Biochemist: The target is an HTH merR-type domain-containing protein: MRLLRSREVQALTGLSADQLREWTGRRGLVAPDVPPRGKGTQARFSWQTVLVLRLAVVLKQEFHVELKAQRELFAGLQRELAGRSFPTLWPKSVVLHGPGRWELLDVEDIKIGSNKGCIVLPFASHLEALSVGFGLPDPMQQLPLFAAVKVQ

The starting minibinder is: SAADEFQAQLNGVLLAIYFLFTAIYAQLGGEGRRQVKRSLQEFLRLSDEFVQTNDLDVLRRALTVADDAFRRHAGQAVDVDAIVARFERLAQ

In silico complex, binder last:
Amino acid sequence: MRLLRSREVQALTGLSADQLREWTGRRGLVAPDVPPRGKGTQARFSWQTVLVLRLAVVLKQEFHVELKAQRELFAGLQRELAGRSFPTLWPKSVVLHGPGRWELLDVEDIKIGSNKGCIVLPFASHLEALSVGFGLPDPMQQLPLFAAVKVQ
Amino acid sequence: SAADEFQAQLNGVLLAIYFLFTAIYAQLGGEGRRQVKRSLQEFLRLSDEFVQTNDLDVLRRALTVADDAFRRHAGQAVDVDAIVARFERLAQ
Repeated sequence: MRLLRSREVQALTGLSADQLREWTGRRGLVAPDVPPRGKGTQARFSWQTVLVLRLAVVLKQEFHVELKAQRELFAGLQRELAGRSFPTLWPKSVVLHGPGRWELLDVEDIKIGSNKGCIVLPFASHLEALSVGFGLPDPMQQLPLFAAVKVQ
Repeated sequence: SAADEFQAQLNGVLLAIYFLFTAIYAQLGGEGRRQVKRSLQEFLRLSDEFVQTNDLDVLRRALTVADDAFRRHAGQAVDVDAIVARFERLAQ
């Protein structure tokens, strides 16, 4: 999919212009895929980087996590998500055990019962929002491509 | 743009196939379930390879994996030629 500019990223993440500049520039929390190249240019973002930004928003807003402590998580996620398709990531969650201790797992592989709690961030709702934002066709409209086979 | 339409259509089709895989998986048990899971894993691997390479032969292979699995386990087909032709046109 195409790279997004700052205004589109704001719409898909709920970040203000100031927050996006701070998080992706000054504070260096989540790097843009293409940094700005001087005066009057804008950073550009892949949908995978927008997913990472959405997870950062959840960590800050819902869990009150100090995002500075999670730079390695965000950089690691950007590497792991790069070049992946929507269906590959759809069943995935990030499981955060602490700063720098995280896993990318399918829901069925998540084990409960460790001595410590964790934060689980499923991807599916975020990917649904991105699919709408990018205008992916409704799966129901694709059904004619998958017709029943009649044995003669 | 044509490039934006290509990527949106691609991810939409791949995601629809993924959802059909999961529906078939949910209806099966035993060896059929294991076979569908293996086919799904190969479909996902080829889907990622296609996104990285833009090689339409890789897309055809991914769609063929799904078609073979859907025919075997659900009496359904994937119209591989129609889907590839759509993306050939969008790539121009």

How does it sit?

Structural biologist: The structures and binding outcomes here are all computed predictions, not measurements. The binder's first helix lays L14, L15, Y18 and F19 across a nonpolar patch around target P87 and W90. On helix 2, D48 grips target R84, S85 and T88. Binder residues 75 to 79 run alongside the target's L145 to V149 stretch, making backbone hydrogen bonds.

Biochemist: Would Q9Y with L15Y be a gain or a loss for binding?

Structural biologist: A large predicted loss. On helix 1, Q9 only grazes target P137, while L15 rests against P87 and W90. With both tyrosines, the binder cannot be placed reliably. Crowding at position 15 is plausible, but neither mutation is tested alone.

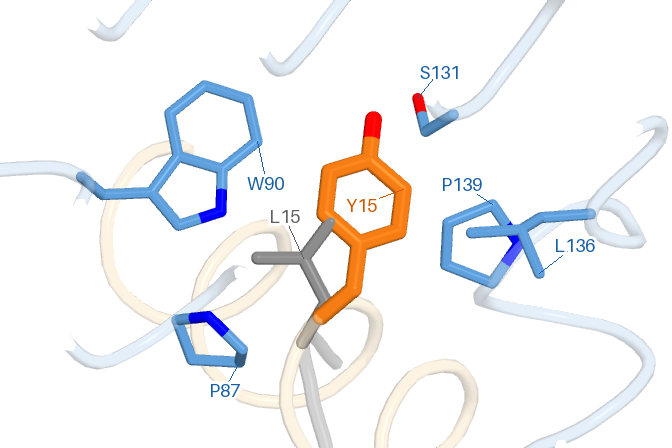
L15Y near target P87, W90 and L136, with the old side chain gray, the new one orange and target residues blue. Dashes in these pictures mark polar contacts in a single prediction; the description keeps to bonds found in a majority of the models.

Biochemist: Summarise what G75D does to binding.

Structural biologist: Greatly enhanced predicted binding, making this the running best. Glycine and aspartate in this loop make the same backbone hydrogen bond with target V149, so the contacts don't explain the gain.

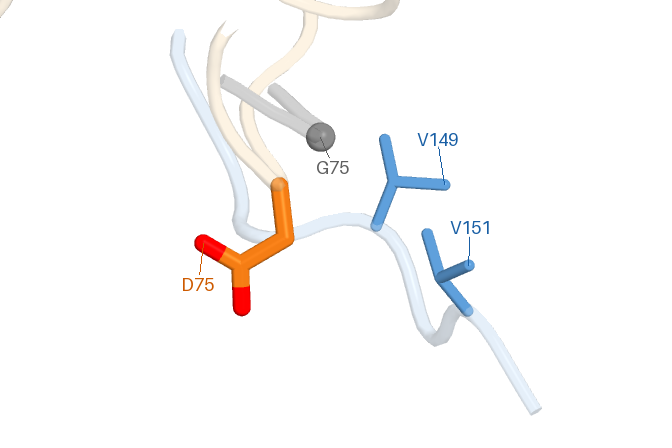
G75D beside target V149 and V151.

Biochemist: How would you describe the impact of L20S with A77S?

Structural biologist: Strongly negative, by prediction. Position 20 on helix 1 loses its packing against target F146, and strand position 77 loses its backbone bond to target A147. The flanking bonds to target V149 and L145 go too, suggesting that the strand pairing comes apart. Either mutation could be responsible.

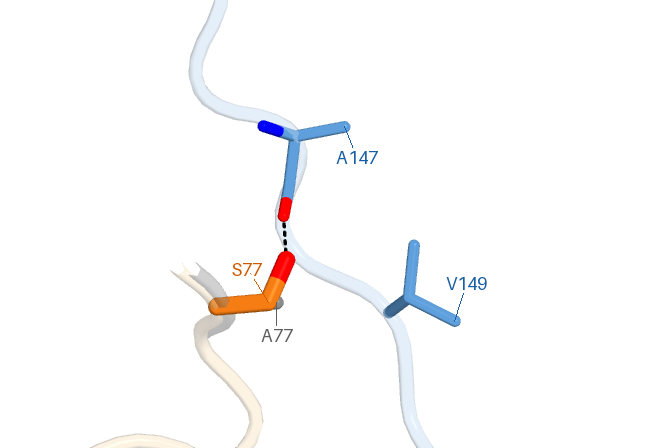
A77S beside target A147 and V149.

Biochemist: True or false: Q27R strengthens binding.

Structural biologist: False; predicted binding is essentially unchanged. Neither side chain at this helix 1 position keeps hold of the target, and Q27 stays.

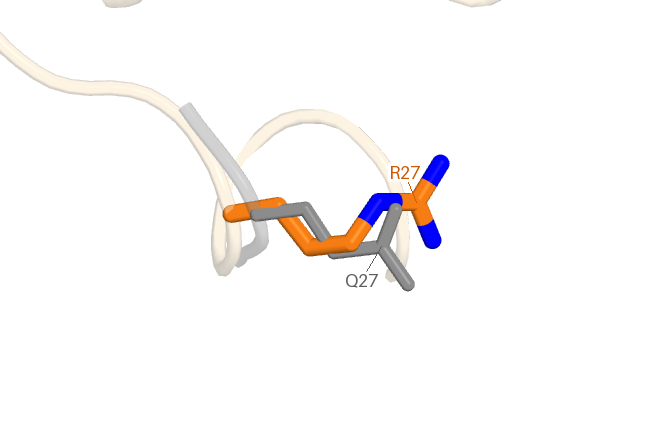
Q27R, with no target residue near enough to show.

Biochemist: If the binder carried D48G, would binding get stronger?

Structural biologist: No, it is expected to weaken sharply. D48 forms a salt bridge with target R84 and hydrogen bonds with S85 and T88. Glycine leaves no dependable bound arrangement, probably because it removes the carboxylate holding that network together, and it may also loosen helix 2.

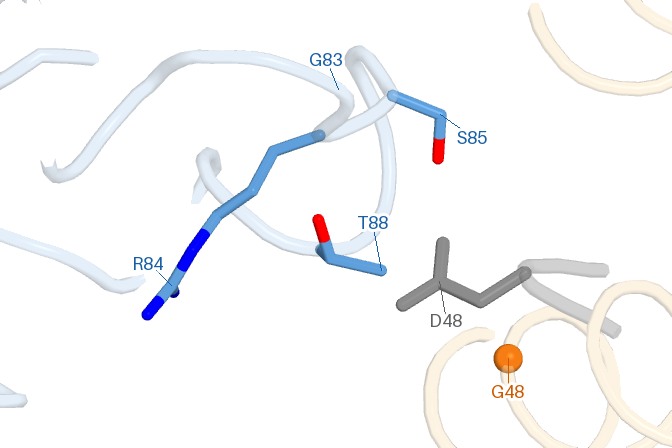
D48G among target G83, R84, S85 and T88.

Biochemist: Is binding preserved with Q76L?

Structural biologist: Preserved and improved in the prediction, so it joins G75D in the running best. Glutamine on this strand only skims target residues 146 to 149, whereas leucine settles against F146 and A147. A nonpolar side chain seems to suit that surface, although binder A16 loses its contact with F146.

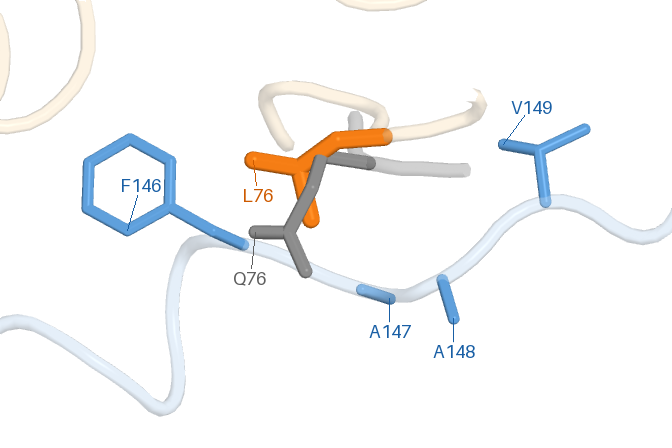
Q76L alongside target F146, A147, A148 and V149.

Biochemist: Would L20R be a gain or a loss?

Structural biologist: A predicted loss. Arginine still lies against target F146, as leucine does. Elsewhere, binder V13 gains contact with target L145, but binder D4, D79 and R86 lose contacts with target M1, L145 and Q142, respectively. The cost may lie in those scattered changes.

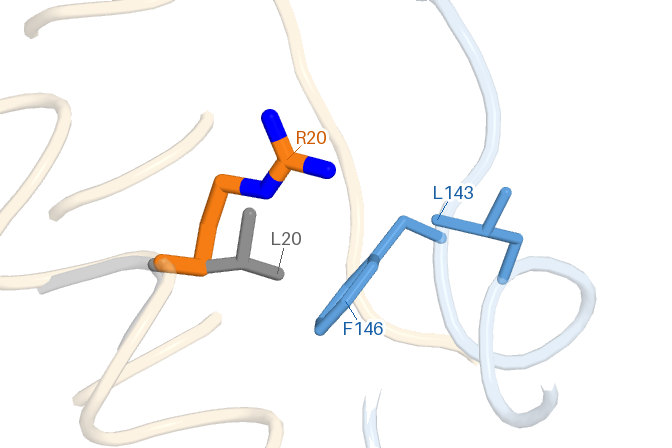
L20R near target L143 and F146.

Biochemist: Sum up the consequence of A77R.

Structural biologist: Much reduced binding, as modelled. Alanine's backbone bond with target A147 disappears, and arginine merely brushes L145 to A147. The longer side chain may keep the strands from meeting closely.

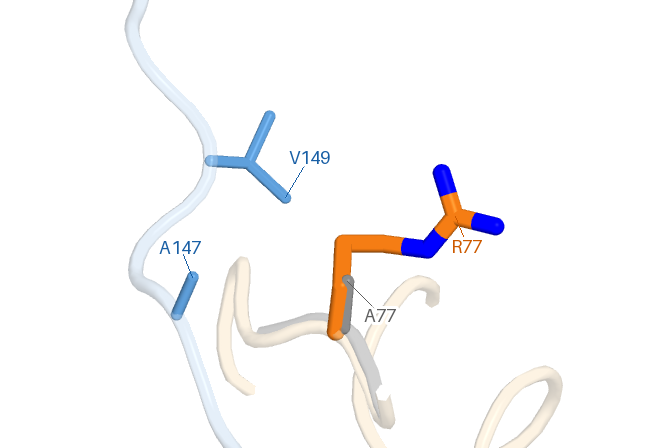
A77R beside target A147 and V149.

Biochemist: What is the impact of Y25R?

Structural biologist: Negligible, the prediction suggests. Tyrosine on helix 1 hardly reaches target E108, while arginine forms a salt bridge with it. The cost of pulling water from both charges may cancel the attraction. Y25 stays.

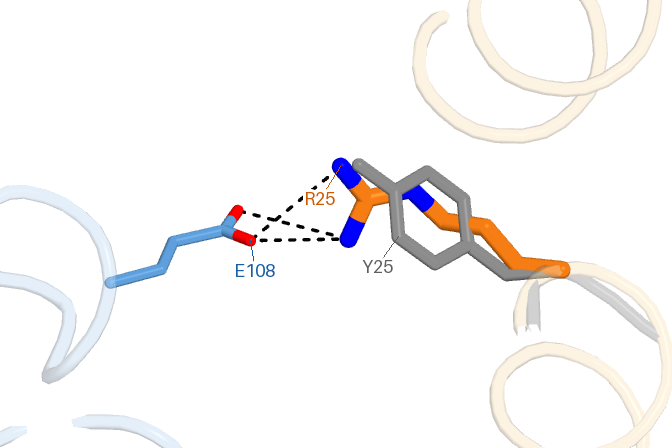
Y25R near target E108.

Biochemist: True or false: R71E strengthens binding.

Structural biologist: False; computed binding gets much weaker. In the running best, R71 on helix 3 only grazes target V149. Glutamate makes no lasting contact, and binder D4 loses its packing against target M1. Such small changes don't account for so large a drop.

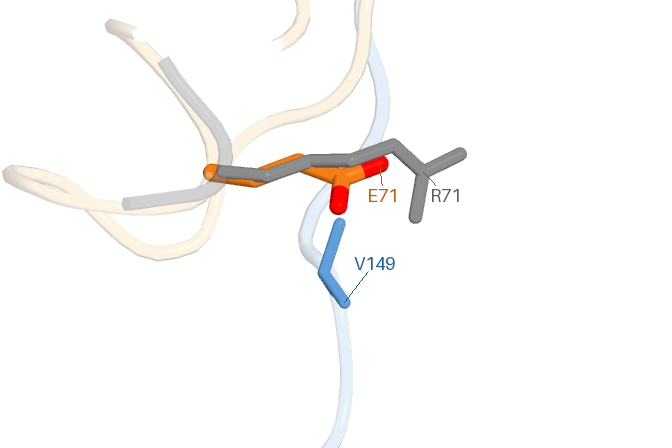
R71E near target V149.

Biochemist: With N11Q and I24V, both on helix 1, would binding get stronger?

Structural biologist: No, it is predicted to stay about the same. Glutamine keeps asparagine's hydrogen bond to the target F86 backbone and its packing against F86 and L136, adding M1 and S85. Position 24 stays off the interface, and binder L44 gains contact with target T88. Neither mutation is kept.

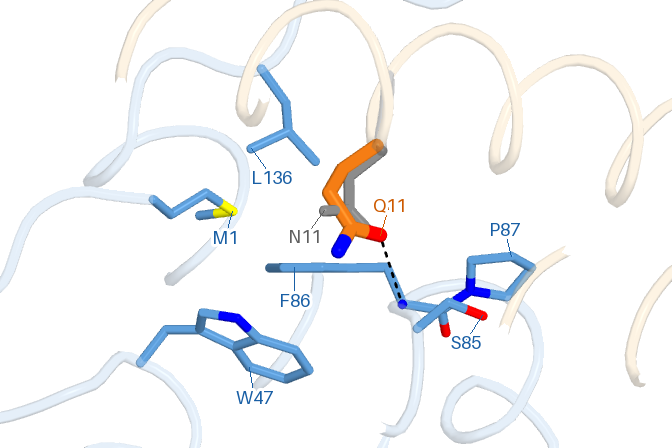
N11Q among target M1, S85, F86 and L136.

Biochemist: Is binding preserved with I17V?

Structural biologist: Yes, essentially preserved in the model. The smaller valine on helix 1 still reaches target F146, so isoleucine's extra carbon seems dispensable. The running best keeps I17.

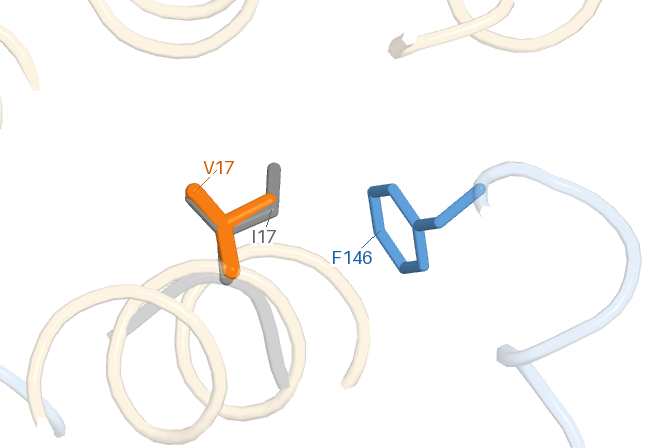
I17V beside target F146.

Biochemist: Would Y25R with D75G be a gain or a loss?

Structural biologist: A predicted loss. R25 again pairs with target E108, and position 75 keeps its backbone bond to target V149. Since Y25R alone is neutral, the return to glycine is the likely cause. Perhaps glycine leaves the loop too flexible, which would also fit round two.

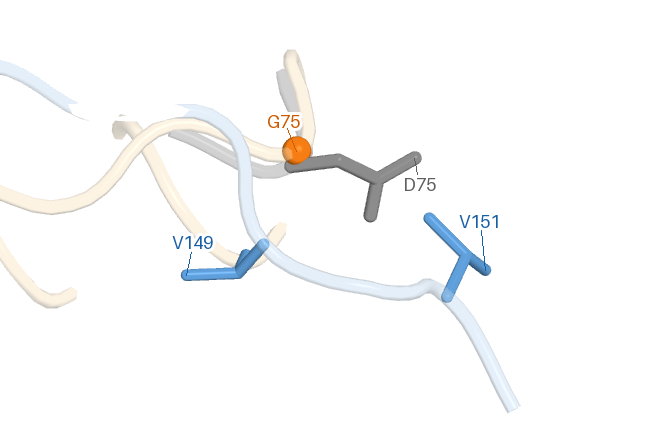
D75G beside target V149 and V151.

Biochemist: Summarise the effect of L20R with F50M.

Structural biologist: Enhanced predicted binding, and both enter the running best. Position 20 gives up its packing against target F146, as binder D79 does against target L145. Position 50 on helix 2 has no persistent target contact before or after. L20R alone is a loss, so F50M appears to make the difference, possibly through packing within the binder. The contacts don't explain it, and F50M is never tried alone.

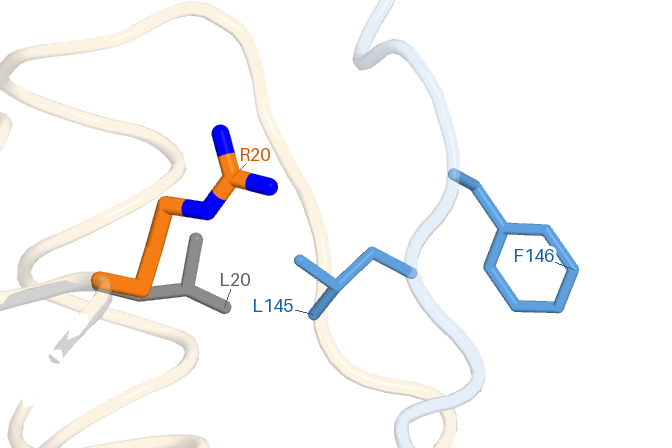
L20R near target L145 and F146.

Biochemist: How would you describe the impact of K37E?

Structural biologist: Most likely negligible, going by the prediction. Reversing this helix 2 charge removes the salt bridge with target E108 and puts nothing in its place. As with Y25R, pairing with E108 seems to count for little. K37 stays.

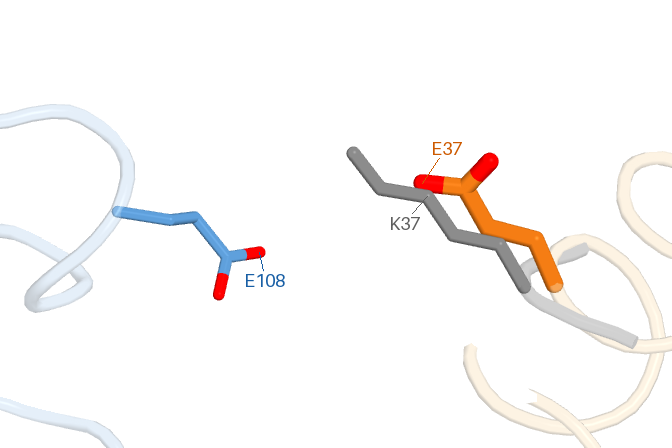
K37E near target E108.

Biochemist: True or false: F19W strengthens binding.

Structural biologist: False; modelled binding hardly changes. Both aromatics on helix 1 lie against target W90 and P139, so the larger ring apparently fits without adding anything. F19 stays.

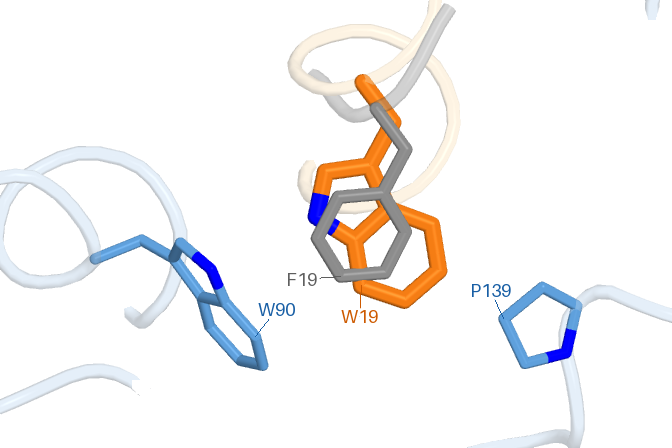
F19W beside target W90 and P139.

Biochemist: Which design comes out best overall?

Structural biologist: The one carrying L20R, F50M, G75D and Q76L. It has a confidently modelled interface and is predicted to bind far better than the start: SAADEFQAQLNGVLLAIYFRFTAIYAQLGGEGRRQVKRSLQEFLRLSDEMVQTNDLDVLRRALTVADDAFRRHADLAVDVDAIVARFERLAQ

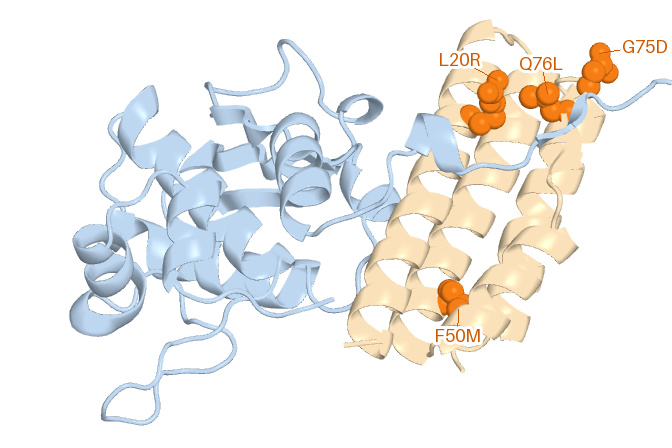
The final complex, with the target pale blue, the binder pale orange and the mutated side chains as orange spheres.

Biochemist: So what does this target want from a binder?

Structural biologist: The predictions favor an aspartate at binder position 48, facing target R84, S85 and T88, and nonpolar or aromatic side chains at 14, 15, 18 and 19 over target P87 and W90. Along the target's strand, they favor aspartate over glycine at binder position 75, leucine at 76 against target F146, and a small alanine at 77. That segment's backbone bonds are not among the final design's steady contacts, however, so pairing may be only part of the story.

They also favor keeping binder R71, and support arginine at 20 only alongside M50. Conservative swaps at 11, 17 and 19 are tolerated, and salt bridges to target E108 offer little. The changes to avoid are D48G, R71E and A77R, along with the pairs Q9Y with L15Y and L20S with A77S.